# Swapping side chains in a nanobody against a Jeotgalicoccus IDEAL domain protein

Target, an IDEAL domain protein from Jeotgalicoccus (possibly one domain of it): MEKRTINILSQKRAFLDAINDLSSDMVLQDSIKAYYRELYNEKIETALIVKDKETFIKYTDLLNEL

Starting nanobody, numbered sequentially along the chain: QVQLVESGGGLVQAGGSLRLSCAASGFTSSILYMAWYRQAPGKEREWVAAIAVIFGIIKYADSVKGRFTISRDNAKNTVYLQMNSLKPEDTAVYYCYVYSGGRYWGQGTQVTVSA

Folding the sequences together gives this model.
């Protein structure tokens, strides 16, 4: 019973992973990009506040690569 | 009181040029960063170009490098975006952004580039 339960959970995880792979449409990709865009903007703003030029350049370059 | 007044948007044919202006006034804290963002219908707001005033650095998004130029008039606290070689893909509402003791956004100015 416990082995069967663990196997079912592993199958569900594999199924969800396959759905994620198949659902790589523009909407999902745009949502991931929007998340990182917001994160990088927050890092940029923090760098401005603490006058950290190196961190500002790093995250501005990462923002440009999205 | 803080004000960001944007101007210069409009309708232009592909290959044309526009110059956006954003006059910033009423700030009591040092302006650390001035930027332009844009948002096309159905898309996320996208960073376009910025001046990090505190570092003396100008940065551009890859999609606009070589076509857009950001500049600033320190005496007037005005930031400009010169947009050349415009493409239909540049169609968006363009927003002025200032970071100065907080985050400040303009109301936006529409830029429409027809084929």
């Amino acid at each position: 019973m416990e082995k069967r339960t663990i196997n079912i959970l592993s199958q569900k995880r594999a199924f969800l992973d396959a759905i994620n792979d198949l659902s790589s449409d523009m909407v999902l990709q745009d949502s991931i990009k929007a998340y990182y865009r917001e994160l990088y903007n927050e890092k940029i703003e923090t760098a401005l506040i603490v006058k950290d030029k190196e961190t500002f350049i790093k995250y501005t370059d990462l923002l440009n690569e999205l | 009181q803080v004000q960001l007044v944007e101007s210069g948007g409009g309708l232009v044919q592909a290959g044309g040029s526009l110059r956006l202006s954003c006059a910033a006034s009423g700030f009591t804290s040092s302006i650390l960063y001035m930027a332009w963002y844009r948002q096309a219908p159905g898309k996320e707001r996208e960073w376009v170009a910025a001046i990090a005033v505190i570092f003396g650095i100008i940065k551009y998004a890859d999609s606009v490098k070589g076509r857009f130029t950001i500049s600033r008039d320190n005496a007037k606290n005005t930031v400009y975006l010169q947009m050349n070689s415009l493409k239909p893909e540049d169609t968006a509402v363009y927003y002025c952004y200032v970071y100065s003791g907080g985050r400040y956004w303009g109301q936006g100015t529409q830029v429409t580039v027809s084929a």

All structures and outcomes here were computed, and none was confirmed by experiment.

## 1. Tyr99Met

Tyr99Met, in the binder's CDR3, was expected to raise affinity. Tyrosine had rested against the target's Glu45 and Ile49. Methionine kept those contacts and added Leu48, perhaps because a flexible nonpolar chain fitted this helical surface better than a rigid ring. Although the binder's Leu32 and Arg103 lost some packing, the mutant became the incumbent, the best design so far.

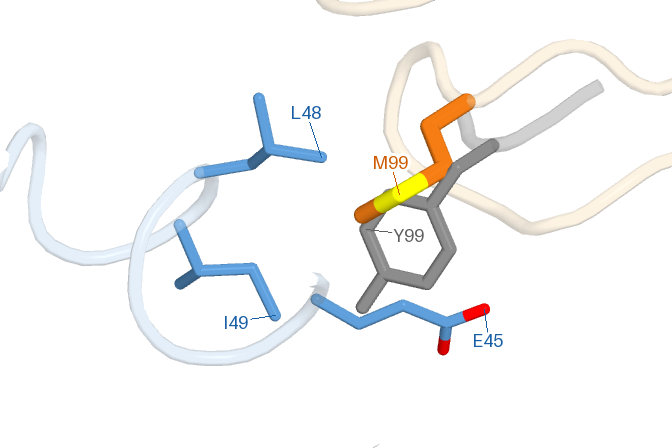
Tyr99Met beside the target's Glu45, Leu48 and Ile49, with the old side chain gray, the new one orange and target residues blue. Each close-up shows one of several predicted models, with close polar atoms joined by dashes; a bond that most other predictions lack is treated as absent in the text.

## 2. Val53Ile, Ile57Leu and Tyr97Phe

With Val53Ile and Ile57Leu in CDR2 and Tyr97Phe in CDR3, predicted affinity rose. Neither residue at binder position 53 touched the target steadily. Leu57 kept isoleucine's contacts with the target's Lys53 and Ile57 and also reached Phe56. Phe97, lacking a hydroxyl, gave up a hydrogen bond to the target's Glu45 and only grazed it. Elsewhere, the binder's Lys59 met Phe56, and its Asp62 gained a backbone hydrogen bond with Asn64. No swap could be credited alone, and all three were carried forward.

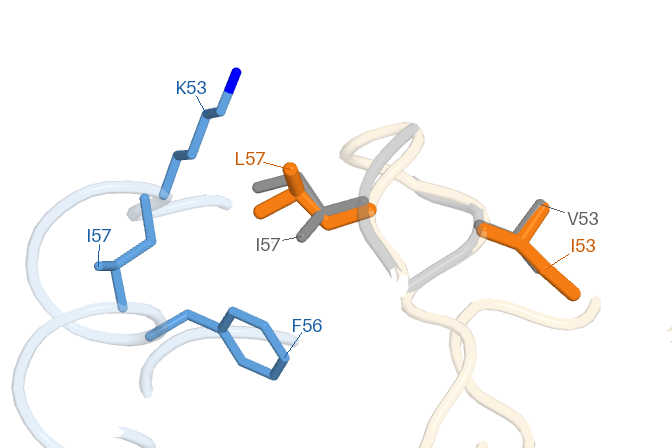
Ile57Leu and Val53Ile with the target's Lys53, Phe56 and Ile57.

## 3. Tyr33Ile, Ile54Leu and Arg103Ala

Together, Tyr33Ile, Ile54Leu and Arg103Ala severely compromised predicted affinity. The mutant could not be placed reliably on the target, so its contacts were unknown. In the incumbent, Tyr33 of CDR1 had covered the target's Leu48 and Phe56, Ile54 of CDR2 had touched Lys51, and Arg103 of CDR3 had formed a salt bridge with Glu45. Alanine could not supply that charge, but any of the swaps might have been responsible.

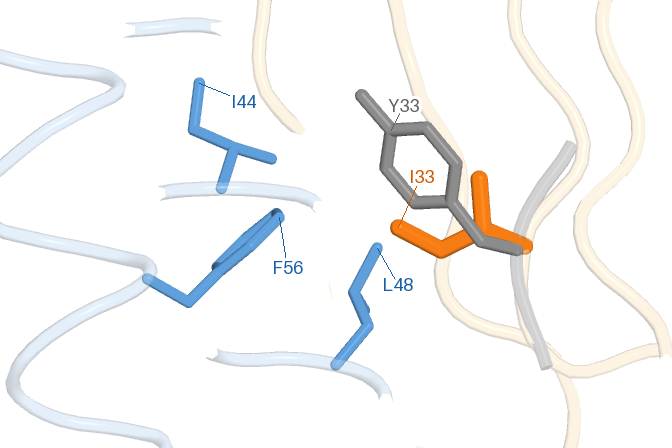
Tyr33Ile laid onto the incumbent's pose, near the target's Ile44, Leu48 and Phe56.

## 4. Met99Arg

Versus the incumbent, Met99Arg was predicted to be a much weaker binder, and it had no dependable docked structure. Arginine might in principle have paired with the target's Glu45, but methionine had also lain against Leu48 and Ile49. A charged group was probably costly beside those hydrocarbon side chains.

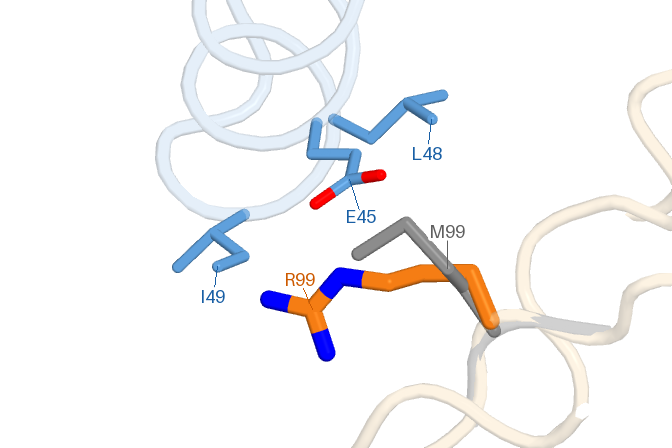
Met99Arg laid onto the incumbent's pose, by the target's Glu45, Leu48 and Ile49.

## 5. Leu32Phe, Phe97Leu and Arg103Lys

Introducing Leu32Phe, Phe97Leu and Arg103Lys decreased modelled affinity. In CDR1, Phe32 settled against the target's Leu48, which leucine had only brushed, while the binder's Met99 lost its hold on that residue. Leu97 dropped phenylalanine's faint contact with the target's Glu45. Lys103 preserved the salt bridge to Glu45, and the binder's Glu44 gained one with the target's Arg37. These mixed changes singled out no cause, and the incumbent stayed.

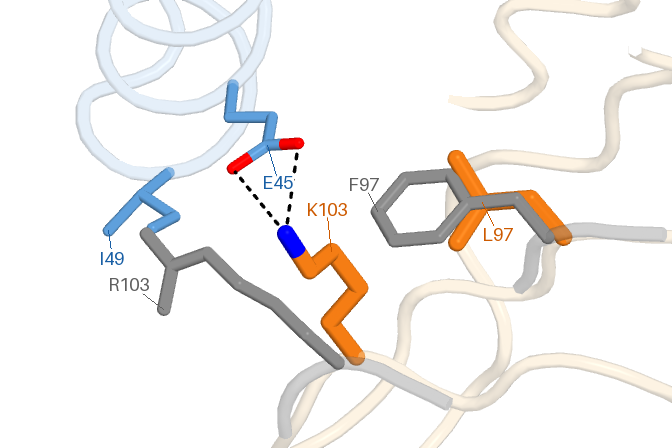
Arg103Lys and Phe97Leu with the target's Glu45 and Ile49.

## 6. Phe55Leu

For Phe55Leu, in CDR2, predicted binding went steeply downward. Phenylalanine had nestled among the target's Leu48, Lys51, Asp52, Lys53 and Phe56, where a short loop joins two helices. With leucine, no convincing complex emerged. Being nonpolar was apparently not enough here, and the ring's size and flat face probably mattered.

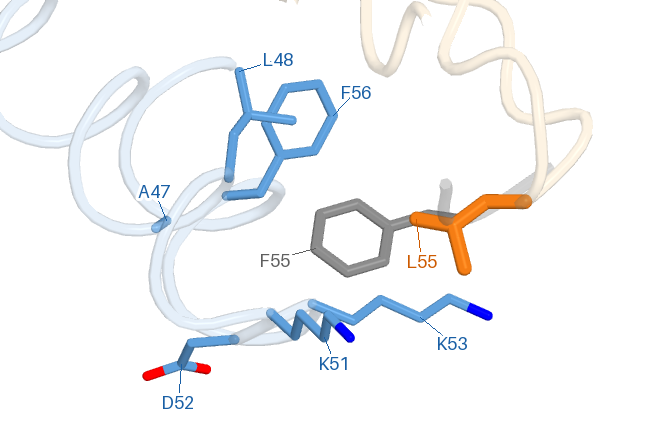
Phe55Leu laid onto the incumbent's pose, among the target's Ala47, Leu48, Lys51, Asp52, Lys53 and Phe56.

## 7. Lys59Arg

Lys59Arg, also in CDR2, was expected to strengthen binding. Lysine had leaned on the target's Phe56 and formed a salt bridge with Asp61. Arginine did both and added a hydrogen bond to Thr60. Its broad guanidinium group can donate hydrogen bonds in several directions, which plausibly let it serve these neighboring polar residues at once. This mutant became the incumbent.

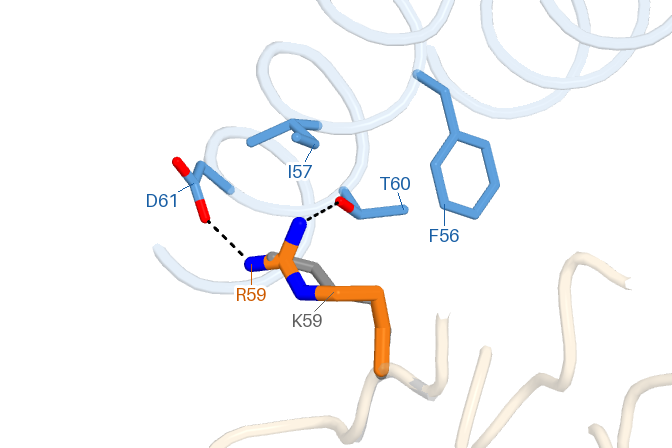
Lys59Arg with the target's Phe56, Ile57, Thr60 and Asp61.

## 8. Met99Asn

When the binder carried Met99Asn, its predicted affinity fell sharply. Asparagine still touched the target's Leu48 but lost methionine's contacts with Glu45 and Ile49. It was probably too short and polar for this surface. Taken with the arginine mutant, this suggested that position 99 needed both reach and nonpolar character.

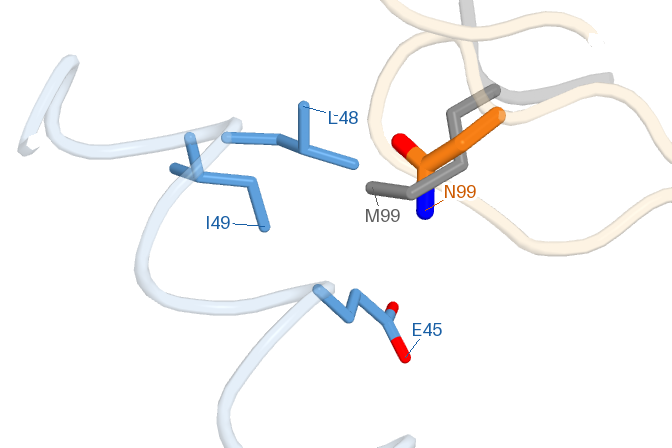
Met99Asn beside the target's Glu45, Leu48 and Ile49.

## 9. Phe55Leu, Arg59Trp and Arg103Val

The combination of Phe55Leu, Arg59Trp and Arg103Val badly undermined predicted affinity and left the binding geometry uncertain. It removed the ring at the target's loop and the positive charges that had paired with the target's Asp61 and Glu45. Since Phe55Leu had been very damaging alone, this mutant revealed little about the other swaps.

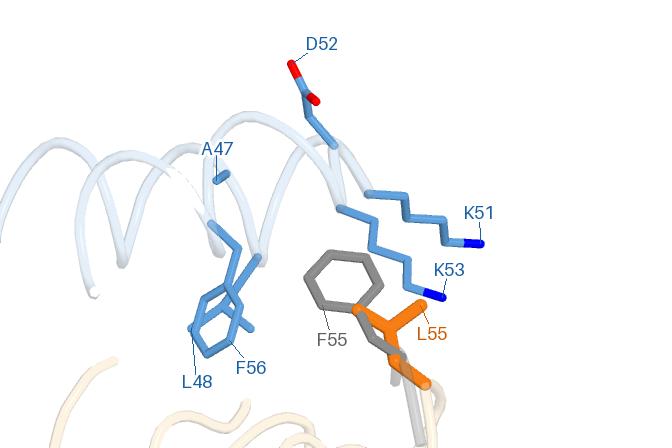
Phe55Leu laid onto the incumbent's pose, near the target's Leu48, Lys51, Asp52, Lys53 and Phe56.

## 10. Ile54Val

Compared with the incumbent, Ile54Val was predicted to bind about equally well. Valine is also branched and nonpolar, though a carbon shorter, and it lay against the target's Lys51 as isoleucine had. The extra carbon seemed to contribute little. With nothing gained, the incumbent kept Ile54.

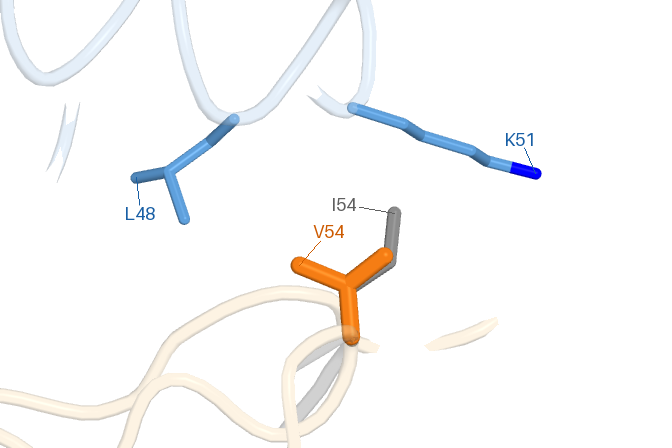
Ile54Val with the target's Leu48 and Lys51.

## 11. Phe55Leu with Arg59 in place

Introducing Phe55Leu alone, now into the Arg59 incumbent, greatly decreased modelled affinity. Once more, no trustworthy complex was obtained. Arginine's added hydrogen bond evidently could not make up for losing the ring that had spanned the target's Leu48, Phe56 and the loop between them.

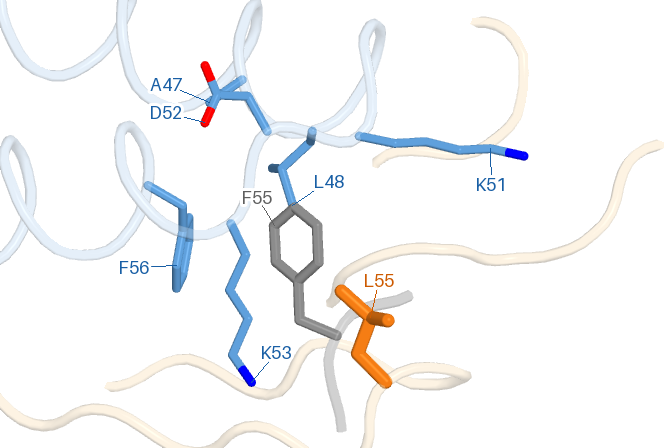
Phe55Leu laid onto the incumbent's pose, beside the target's Leu48, Lys51, Asp52, Lys53 and Phe56.

## 12. Phe97Asp

With Phe97Asp, the predicted direction for binding was far downward. Phenylalanine had made only glancing contact with the target's Glu45, and aspartate made no lasting contact, so lost packing hardly explained the size of the drop. Aspartate may have been repelled by Glu45, or the ring may have helped support the binder's own CDR3.

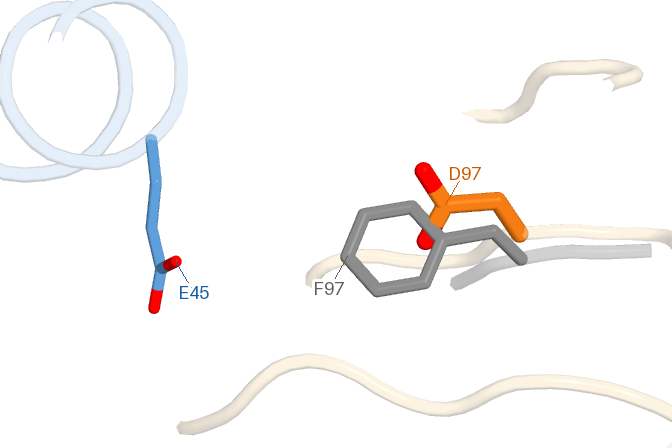
Phe97Asp near the target's Glu45.

## 13. Leu57Lys

Leu57Lys was expected to lower affinity substantially, and the mutant's position on the target was unresolved. The binder's leucine had sat against the target's Lys53, Phe56 and Ile57. Lysine would have brought a positive charge into a largely nonpolar patch, next to another lysine, which probably accounted for the loss.

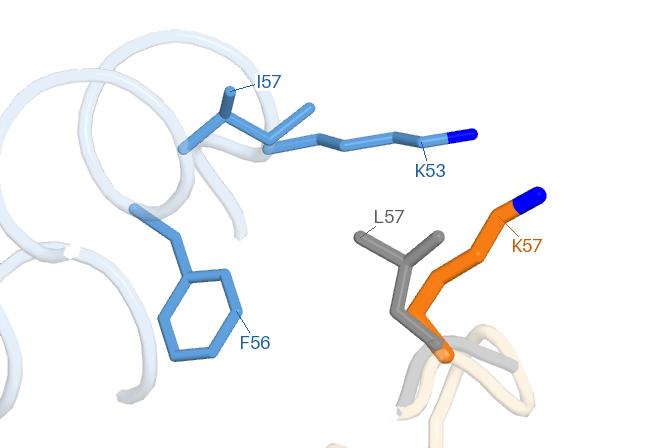
Leu57Lys laid onto the incumbent's pose, by the target's Lys53, Phe56 and Ile57.

## 14. Leu57Glu, Arg59Lys and Met99Phe

With the binder carrying Leu57Glu, Arg59Lys and Met99Phe, predicted affinity plunged, and no reliable arrangement was found. Glu57 would have put a charge beside the target's Phe56 and Ile57, Lys59 reversed the swap that had added a hydrogen bond to Thr60, and Phe99 returned a ring to the Leu48 and Ile49 surface. Earlier designs had accommodated Lys59 and an aromatic residue at 99, making glutamate the likeliest culprit, though it was not tested alone.

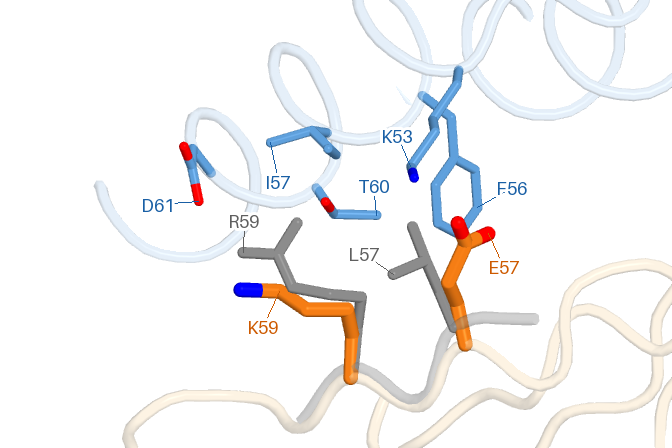
Arg59Lys and Leu57Glu laid onto the incumbent's pose, with the target's Lys53, Phe56, Ile57, Thr60 and Asp61.

## 15. Phe55Glu

The Phe55Glu swap heavily compromised predicted affinity and yielded no credible complex. The target's Lys51 and Lys53 might have looked like partners for an acid, but phenylalanine had also touched Leu48, Phe56 and the acidic Asp52. As with leucine, the result suggested that this site favored a broad aromatic surface.

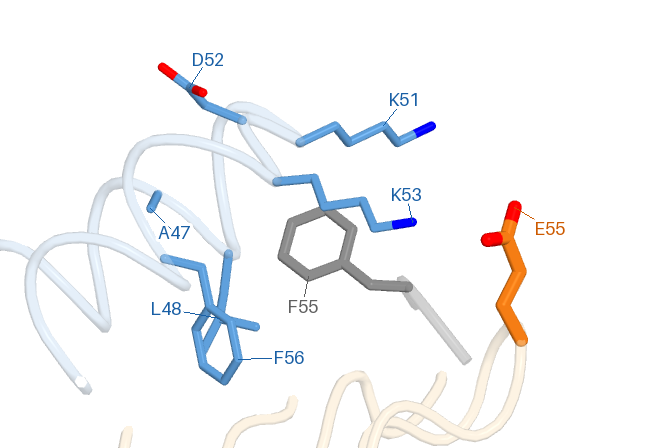
Phe55Glu laid onto the incumbent's pose, among the target's Leu48, Lys51, Asp52, Lys53 and Phe56.

## 16. Tyr33Phe

Against the incumbent, Tyr33Phe was predicted to be a far weaker binder. Only a hydroxyl was removed, and the ring still lay on the target's Leu48 and Phe56. The binder's framework residue Trp47 lost contact with the target's Thr60, but the contacts offered no adequate explanation for so large a drop.

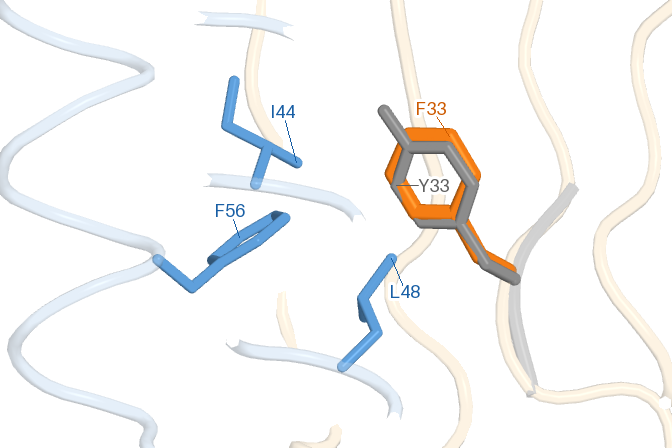
Tyr33Phe with the target's Ile44, Leu48 and Phe56.

## 17. Tyr33Met

Introducing Tyr33Met increased modelled affinity. Methionine kept the contacts with the target's Leu48 and Phe56 and extended to Ile44. The hydroxyl was therefore not indispensable, and a flexible chain may have followed this nonpolar surface better than either ring.

Other contacts shifted too. The binder's Leu32 regained Leu48, and its Tyr37 and Glu44 met the target's Arg37 and Lys33, respectively. The binder's Met99 left Leu48 and Ile49, and its Tyr60 lost a backbone hydrogen bond with Asn64. This mutant became the incumbent.

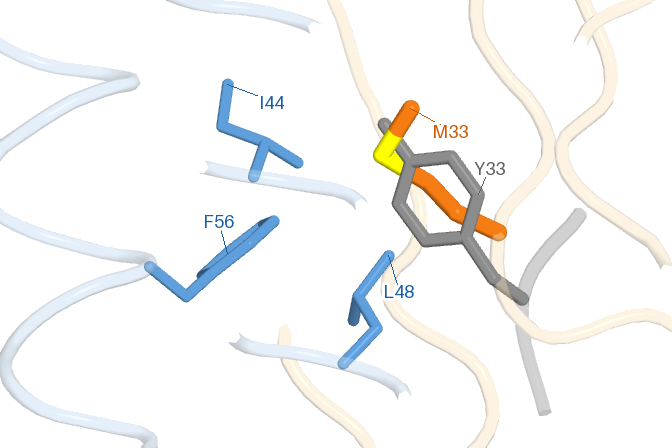
Tyr33Met with the target's Ile44, Leu48 and Phe56.

## 18. Arg103Asp

For Arg103Asp, predicted binding moved strongly downward, with no well-defined complex. Arginine had stretched along the target's Asn41, Glu42 and Glu45, forming a salt bridge with Glu45 and a hydrogen bond to the backbone of Glu38. Aspartate was probably too short to replace these interactions and likely to be repelled by this acidic stretch.

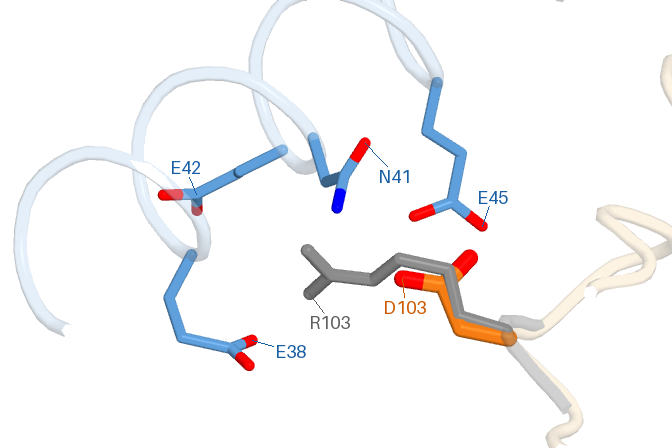
Arg103Asp laid onto the incumbent's pose, facing the target's Glu38, Asn41, Glu42 and Glu45.

## What the predictions favored

The best design was mutant 17, carrying Tyr33Met, Val53Ile, Ile57Leu, Lys59Arg, Tyr97Phe and Tyr99Met. It was predicted to bind far better than the starting nanobody, through a confidently modelled interface.

Final sequence: QVQLVESGGGLVQAGGSLRLSCAASGFTSSILMMAWYRQAPGKEREWVAAIAIIFGLIRYADSVKGRFTISRDNAKNTVYLQMNSLKPEDTAVYYCFVMSGGRYWGQGTQVTVSA

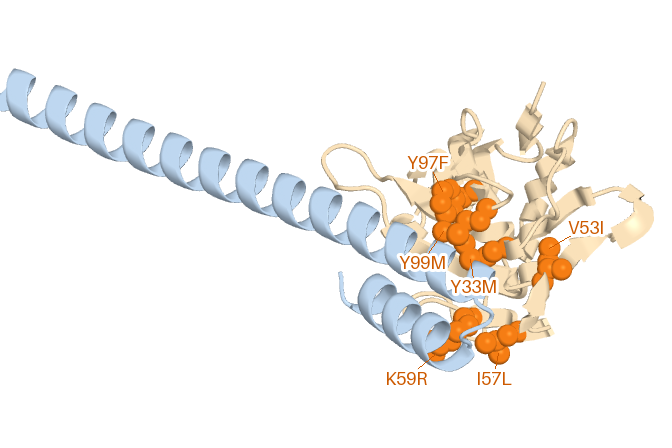
The final complex, with the target pale blue, the binder pale orange and the side chains that differ from the start as orange spheres.

The predictions favored nonpolar cover over the target's Ile44, Leu48, Phe56 and Ile57. On the binder, that meant the aromatic Phe55 at the loop between the helices, Leu57 beside it and a flexible methionine at 33. Methionine was also preferred at 99, where it finally lay against the target's Asn41, Ile44 and Glu45. Position 54 accepted isoleucine or valine. The binder's Trp47 covered the target's Thr60, Leu63 and Asn64, but was never varied.

Around this core, the predictions favored positive charges facing the target's acids: Arg59 for Asp61 and Thr60, and Arg103 for Glu45 and its neighbors. They argued against leucine or glutamate at binder position 55, charge at 57, arginine or asparagine at 99, phenylalanine at 33, and aspartate at 97 or 103.